# Shaping a nanobody against YjcQ

The starting design is a 125-residue nanobody that lays its CDR3 loop across a mostly helical face of YjcQ, a protein from Flavonifractor plautii.

Target sequence: MEEYLNVYRCFYRVVGQLVARREFLTYQRQTSNSKAYEIAPARSVKELLEEQPLEQAQNMLQVWAAAGLVEAEPEIVVNTTVQGRTVRAIRFQRAAVSLVKDFIY

Starting nanobody: QVQLVESGGGLVQTGGSLRLSCAASGRTISDYAVGWFRQAPGKEREFVSSINGSGSSTFYANSVKGRFTISRDNAKNTVYLQMNSLKAEDTAVYYCAAEEDPDSTTRLEYFYEYWGQGTQVTVSS

Folding the sequences together gives this model.
């Protein structure tokens, strides 16, 4: 039970930092499955997760994917193209990011 | 694209030692952080150890700290895992993995892009 609360606290903290640092690479053109995502560089997410204790961070992306907070198909960390450059990225569900934004302000 | 091949696994008695090698080809391994992961039967794959591209920074899982040593020889394009004081719970398939971020020592497996096929380590009592 407390582990679920820690998962969402970690999600809110990480996404809140990505928002504050303007690291989402949100592009209006969506992926082929028509889901709406906010895209963040994988390096930025990795750095923020590594601020957490190992036992909390080691499976966090898998847990977020299982909770529907990040896209997992075909993979959680994917190559995507932003302005002609290939970027390794994580696709955050736009609705989940919006909830974090509303919580902050 | 970098290709990784592990070797050095085998059968060893409790208290013994093994040295695993991760030989890279296709690219110089110095451009990559390298991690070792292991998967025991019926368990999820877990982090063991990592080393950055220069070898100046290393990281270890608590369960192996003090017993295992990661190192690299960039001239041989190879990363090593020296495993001492082996225990039954160290029995697993060991994988090396590389991330094209030479400043990294991440323990988070989802950031490693290239993986070897694994080498079996069996520790018997």
């Amino acid at each position: 039970m407390e582990e679920y609360l820690n998962v969402y606290r970690c999600f809110y903290r990480v996404v809140g930092q990505l928002v504050a640092r303007r690291e989402f690479l949100t592009y209006q053109r969506q992926t082929s499955n028509s889901k709406a995502y906010e895209i963040a560089p994988a390096r930025s997410v990795k750095e923020l997760l590594e601020e957490q204790p190992l036992e909390q961070a080691q499976n966090m992306l898998q847990v977020w994917a299982a909770a529907g907070l990040v896209e997992a198909e075909p993979e959680i960390v994917v190559n995507t193209t932003v302005q002609g450059r290939t970027v390794r990225a994580i696709r955050f569900q736009r609705a989940a990011v919006s909830l974090v934004k509303d919580f902050i302000y | 694209q970098v290709q990784l091949v592990e070797s050095g696994g085998g059968l060893v008695q409790t208290g013994g030692s093994l040295r695993l090698s991760c030989a890279a080809s296709g690219r110089t391994i110095s451009d990559y952080a390298v991690g070792w992961f292991r998967q025991a039967p019926g368990k999820e794959r877990e982090f063991v150890s990592s080393i950055n591209g220069s070898g100046s920074s290393t990281f270890y899982a608590n369960s192996v700290k003090g017993r295992f040593t990661i190192s690299r020889d960039n001239a041989k394009n190879t990363v090593y895992l020296q495993m001492n004081s082996l225990k039954a719970e160290d029995t697993a398939v060991y994988y090396c993995a590389a991330e094209e971020d030479p400043d990294s020592t991440t323990r988070l497996e989802y950031f490693y892009e290239y993986w070897g096929q694994g080498t079996q380590v069996t520790v018997s009592s």

The loop's Leu108, Tyr110 and Phe111 supply much of the nonpolar contact, while acidic side chains pair with the target's Arg43, Lys46 and Arg88. Numbering is sequential along each chain and follows no antibody scheme.

All structures and binding effects here are computed, and none was measured. Each candidate carries mutations in the nanobody and is compared with the working design, the best one so far.

## CDR3 and the face around Lys46

What does Asp101→Pro do? The nanobody's Asp101 forms salt bridges with the target's Arg43 and Lys46.

Result: Predicted binding is reduced, and the model finds no reliable placement for the nanobody. Proline removes the charge and restricts the backbone, either of which could unsettle the loop.

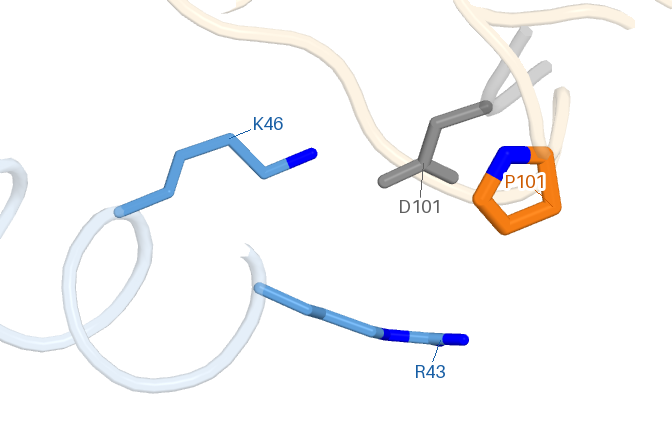
Asp101→Pro near Arg43 and Lys46, with the old side chain in gray, the new one in orange and target residues in blue. The close-ups each come from a single predicted structure, whose polar contacts are dashed; the discussion ignores those that don't recur across predictions.

How does Thr106→Glu/Glu113→Tyr fare? Thr106 rests against the target's Lys46 and hydrogen-bonds to Glu50, while Glu113 forms a salt bridge with the target's Arg88.

Result: The candidate comes out far behind in the prediction, with no dependable binding geometry. Placing an acid beside Glu50 and removing the charged partner of Arg88 are both plausible causes.

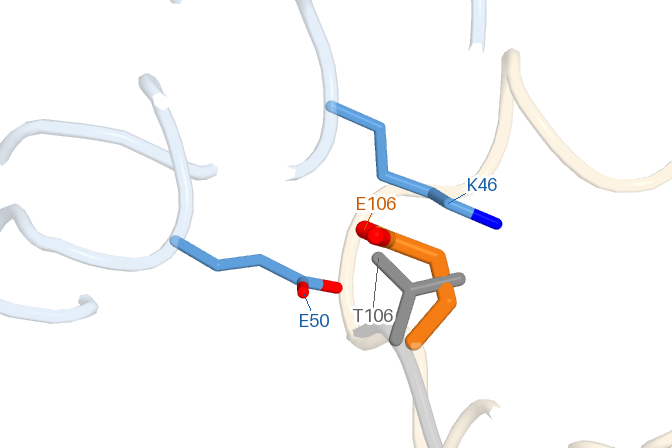
Thr106→Glu, overlaid on the earlier design's pose, with the target's Lys46 and Glu50.

What about Phe111→Asp? The ring of Phe111 sits among the target's Ala42, Lys46, Leu61 and Ile90.

Result: Predicted binding is much weaker, and the docking becomes uncertain. Although Lys46 is nearby, this site is largely nonpolar, so a small acid probably leaves it underfilled and is costly to bury.

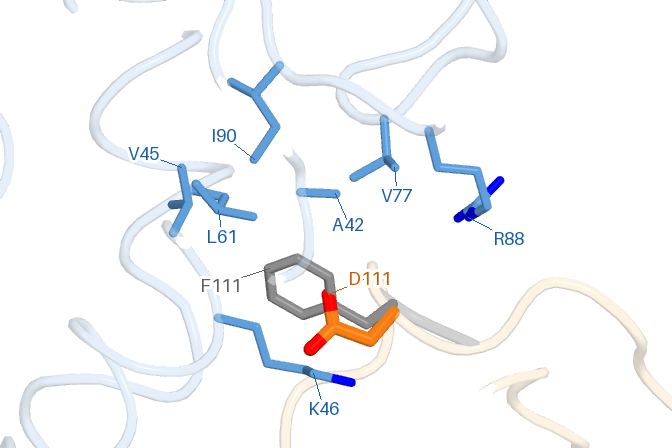
Phe111→Asp, overlaid on the earlier pose, among the target's Ala42, Lys46, Leu61 and Ile90.

How does Asp101→Trp compare? It puts a large aromatic group where aspartate pairs with the target's Arg43 and Lys46.

Result: It underperforms badly in silico and has no convincing pose. Proline and tryptophan both give up the negative charge, which suggests that the salt bridges help hold the starting design in place.

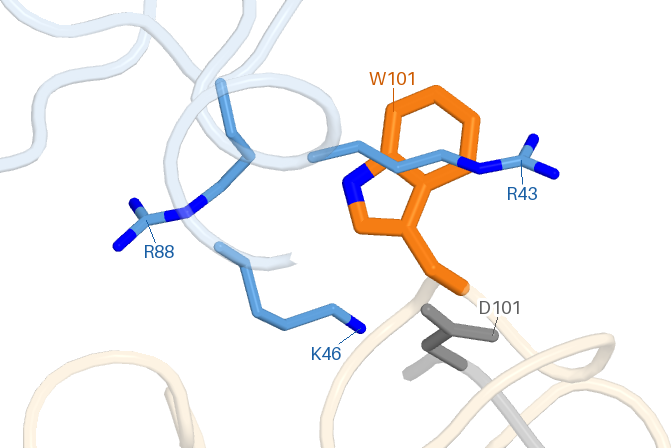
Asp101→Trp beside the target's Arg43, Lys46 and Arg88.

What happens with Leu108→Asp? Leu108 nestles against the target's Leu49, Ala57 and Gln58.

Result: The modelled interaction gets much weaker, leaving the complex poorly defined. Aspartate branches like leucine, but its charged end favors water and is probably a poor match for this hydrophobic patch.

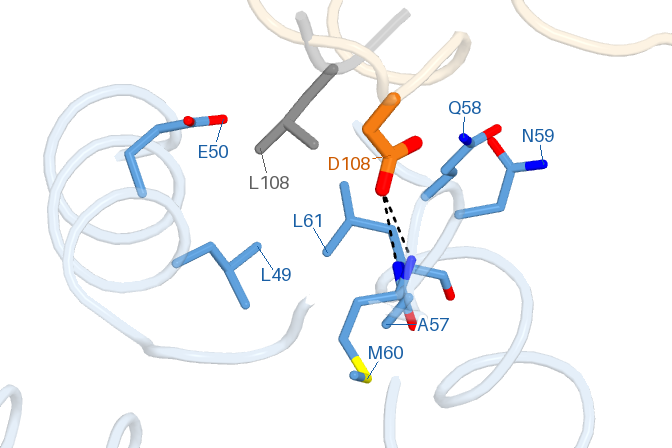
Leu108→Asp with the target's Leu49, Ala57 and Gln58.

What does Phe111→Thr bring? A small, uncharged side chain replaces the ring that touches the target's Ala42, Lys46, Leu61 and Ile90.

Result: Predicted binding is sharply reduced, with no trustworthy pose. Burying a charge cannot be the explanation here, so the loss of nonpolar bulk seems to matter in itself.

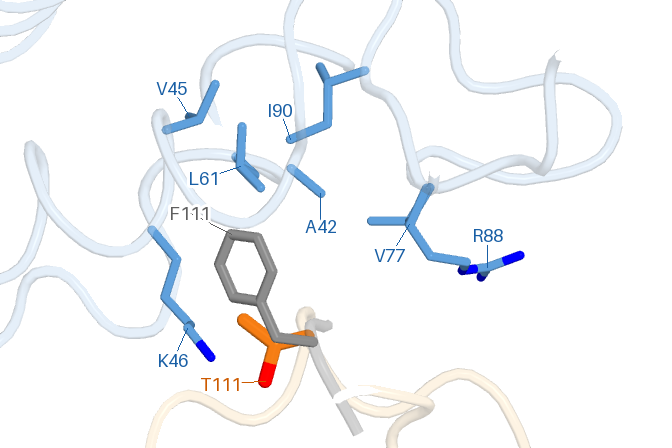
Phe111→Thr surrounded by the target's Ala42, Lys46, Leu61 and Ile90.

Where does Glu99→Asp/Glu109→Leu land? Glu99 lies against the target's Lys46 and forms a salt bridge with it, whereas Glu109 has no consistent target contact.

Result: The pair comes out behind in the prediction, without a settled position on the target. Shortening one acid or replacing the other might disturb the loop, but the contacts do not reveal which is responsible.

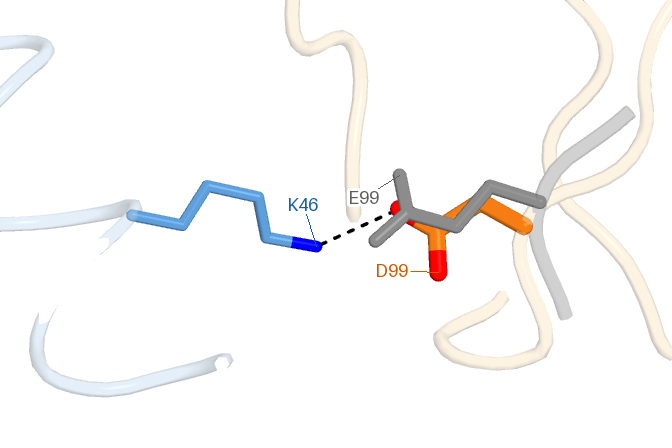
Glu99→Asp next to the target's Lys46.

How does the site respond to Phe111→Arg? This exchanges the ring lying between the target's Ala42, Lys46, Leu61 and Ile90 for a long, positively charged side chain.

Result: Predicted binding is far weaker, and no clear pose emerges. Arginine has size, but it probably cannot replace the ring's nonpolar surface, and it brings like charge close to the target's Lys46 and Arg88.

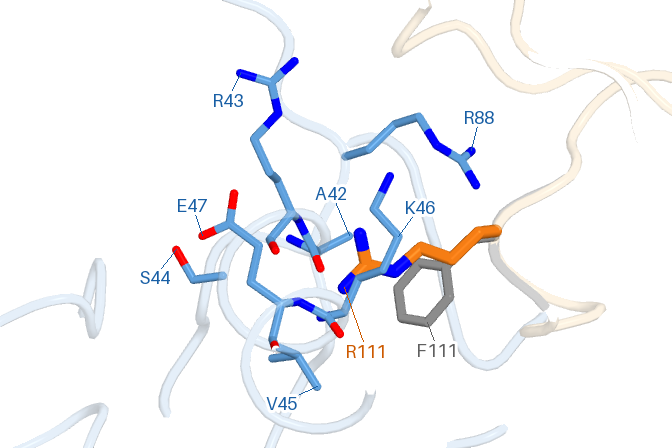
Phe111→Arg, overlaid on the earlier pose, near the target's Arg43, Lys46 and Arg88.

What comes of Thr106→Leu/Glu113→Asp? Thr106 touches the target's Lys46 and hydrogen-bonds to Glu50, and Glu113 reaches the target's Arg88.

Result: The modelled interaction weakens greatly, and its geometry is uncertain. Leucine has no hydroxyl to offer Glu50, and aspartate may be too short for Arg88, though the two effects cannot be separated. The starting sequence remains the working design.

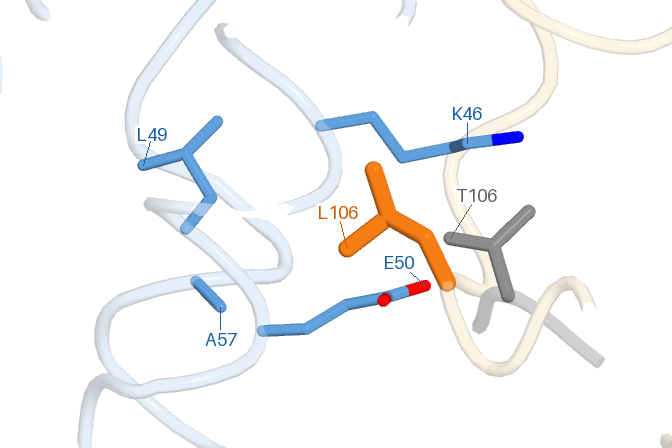
Thr106→Leu with the target's Lys46, Leu49, Glu50 and Ala57.

## The surface around Leu54

What changes with Arg107→Tyr? Arg107 leans on the target's Leu54 and hydrogen-bonds to the backbone of Gln52.

Result: Predicted binding is greatly improved, and this becomes the working design. Tyrosine keeps both interactions and also lies against the target's Glu50, Ala57 and Gln58. Its flat ring probably covers this surface better than a flexible, charged chain.

Contacts shift elsewhere too. In the nanobody framework, Phe47 now meets the target's Leu54, and Asn62 hydrogen-bonds to Glu55. Leu108 gains contact with the target's Lys46, while Glu99 keeps only its salt bridge there.

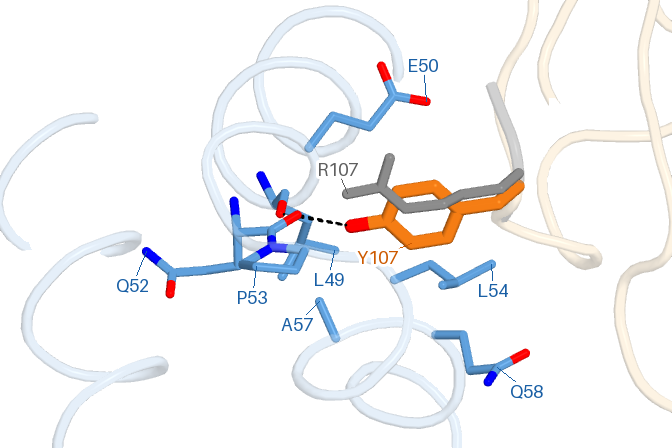
Arg107→Tyr among the target's Glu50, Gln52, Leu54, Ala57 and Gln58.

What is the effect of Phe59→Leu? This CDR2 residue only grazes the target's Leu54.

Result: The candidate underperforms in silico. Leu59 makes no lasting target contact, and the nanobody's Leu108 loses touch with the target's Glu50. The ring may help support the neighboring interface, since its own slight contact hardly explains the drop.

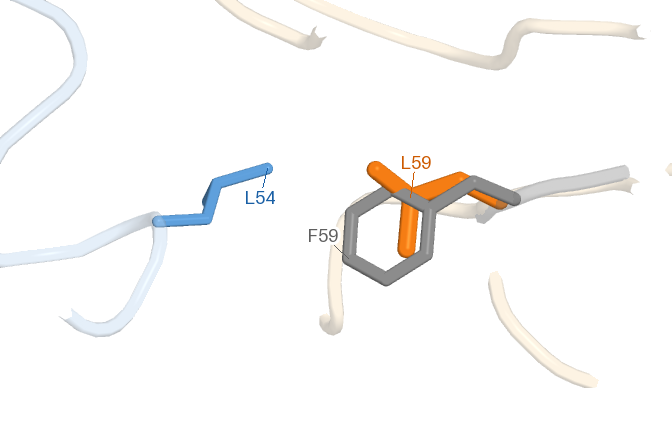
Phe59→Leu near the target's Leu54.

How does Tyr107→Trp measure up? Tyr107 covers the target's Glu50, Leu54, Ala57 and Gln58 and hydrogen-bonds to the Gln52 backbone.

Result: Predicted binding is essentially unchanged, so tyrosine stays. Tryptophan extends to the target's Leu49 and Pro53 but lacks the Gln52 hydrogen bond. Elsewhere, the nanobody's Phe47 gains a backbone hydrogen bond with Gln58, and Leu108 loses contact with Glu50. These gains and losses may roughly cancel.

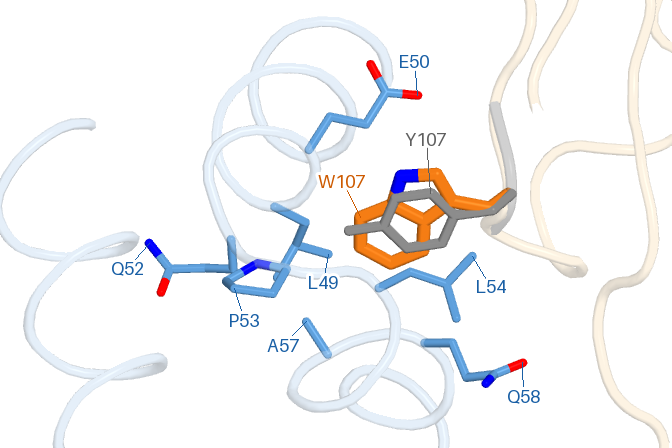
Tyr107→Trp with the target's Leu49, Glu50, Gln52, Pro53 and Leu54.

## The edge at Gln62

What follows from Tyr110→Trp? In the working design, Tyr110 touches the target's Leu61, Gln62 and Ile76 and hydrogen-bonds to Gln62.

Result: Predicted binding is weaker. Tryptophan still meets Leu61 and Gln62, but both the hydrogen bond and the Ile76 contact disappear. A suitably placed polar group may count for more here than ring size.

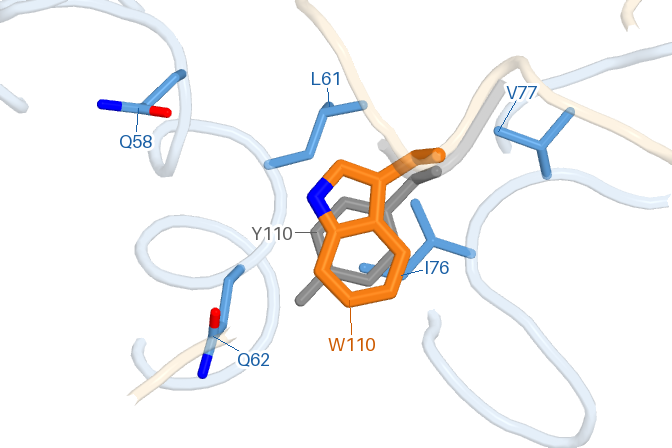
Tyr110→Trp beside the target's Leu61, Gln62 and Ile76.

And Glu99→Leu/Tyr110→Ser? Glu99 has a salt bridge to the target's Lys46, while Tyr110 contacts Leu61 and Ile76 and hydrogen-bonds to Gln62.

Result: This candidate comes out ahead in the prediction, and both mutations join Tyr107 in the working design. Ser110 retains the Gln62 hydrogen bond, and Leu99 just brushes the target's Arg88.

The nanobody's Phe59 and Ala61 now rest against the target's Leu54, and Phe47 gains a backbone hydrogen bond with Gln58. Meanwhile, Ser104 loses its hydrogen bond to Lys46, and Phe111 loses contact with Ile90. The nanobody may be settling closer to the Leu54 patch, but neither mutation can be credited alone.

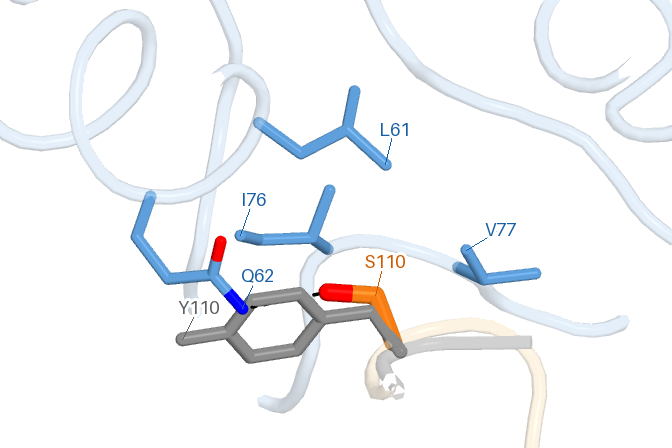
Tyr110→Ser with the target's Leu61, Gln62, Ile76 and Val77.

## The middle of CDR3

What does Tyr107→Asp do? Tyr107 spans the target's Glu50, Leu54, Ala57 and Gln58, with hydrogen bonds involving the backbone at Glu50 and Gln52.

Result: Predicted binding falls steeply, and the model cannot place the nanobody with confidence. Aspartate probably leaves uncovered the surface that either aromatic ring covers, and it may repel Glu50.

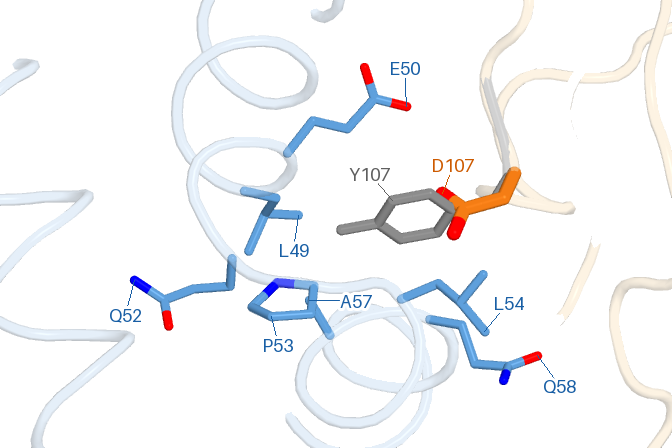
Tyr107→Asp, overlaid on the earlier pose, near the target's Glu50, Gln52, Leu54 and Gln58.

How does Phe111→Gly turn out? Phe111 now contacts the target's Ala42, Lys46, Leu61 and Val77 and makes a backbone hydrogen bond with Arg88.

Result: The candidate trails far behind in silico, with an unresolved pose. Glycine likely empties the pocket and loosens the loop. Like the other replacements here, it points to a need for nonpolar bulk.

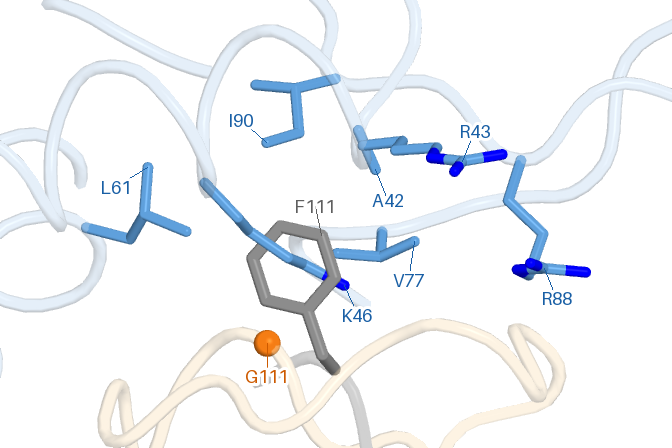
Phe111→Gly among the target's Ala42, Lys46, Leu61, Val77 and Arg88.

What about Tyr107→Arg/Leu108→Phe? Tyr107 covers the target surface from Glu50 to Gln58, and Leu108 fits against Lys46, Leu49, Glu50 and Gln58.

Result: The modelled interaction gets much weaker. Arg107 touches only Leu54 and Gln58, and Phe108 only Leu49 and Gln58. The nanobody's Leu99 picks up the target's Lys46, but the framework's Phe47 and Ala61 lose Leu54, and Asn62 loses its bond to Glu55. Restoring arginine probably undoes the earlier gain from tyrosine, so the effect of Phe108 itself is unknown.

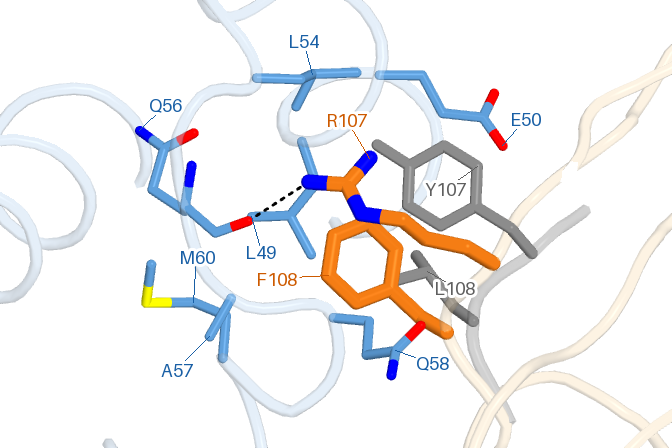
Tyr107→Arg/Leu108→Phe with the target's Leu49, Glu50, Leu54, Ala57 and Gln58.

How does Leu108→Gln perform? It puts a neutral amide where leucine touches the target's Lys46, Leu49, Glu50 and Gln58.

Result: Predicted binding is greatly reduced, and no reliable arrangement is found. Together with the aspartate candidate, this suggests that the site disfavors polar groups even when they are uncharged.

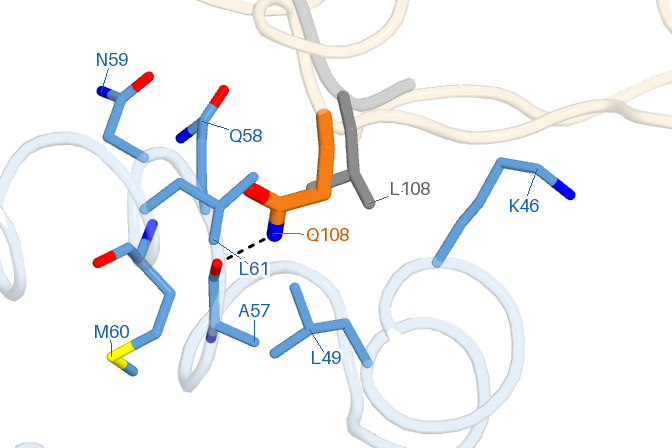
Leu108→Gln near the target's Lys46, Leu49, Ala57 and Gln58.

## What YjcQ wants from a binder

The best design overall carries Glu99→Leu/Arg107→Tyr/Tyr110→Ser. Its predicted binding is far stronger than that of the start, and its interface is modelled with confidence.

Final nanobody: QVQLVESGGGLVQTGGSLRLSCAASGRTISDYAVGWFRQAPGKEREFVSSINGSGSSTFYANSVKGRFTISRDNAKNTVYLQMNSLKAEDTAVYYCAALEDPDSTTYLESFYEYWGQGTQVTVSS

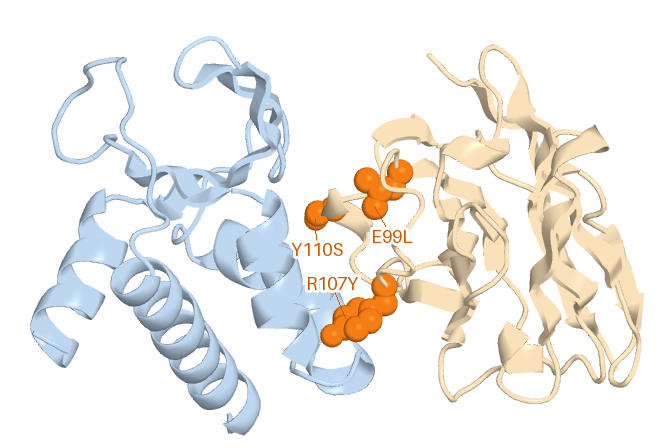
The final complex, with the target in pale blue, the nanobody in pale orange and the side chains that differ from the start as orange spheres.

The predictions favor an interface carried by nanobody positions 107, 108 and 111. Position 107 suits an aromatic ring, tyrosine or tryptophan, across the target's Leu54 and Ala57. Position 108 favors leucine against Leu49, and position 111 favors phenylalanine between Ala42, Leu61 and Val77. The nanobody's Phe47, Phe59 and Ala61 extend the nonpolar contact around the target's Leu54.

Around that core, the models favor a hydroxyl at position 110 for the target's Gln62. They also support keeping Thr106 for Glu50 and Glu113 for Arg88, although those two were only changed together. Asp101 matters in the starting model but makes no steady contact in the final one, and the Glu99 salt bridge appears dispensable, at least alongside Ser110.

The changes to avoid, according to the predictions, are charged side chains at 107, 108 or 111, a polar amide at 108, a small residue at 111, tryptophan at 110 and trading the ring at 59 for leucine.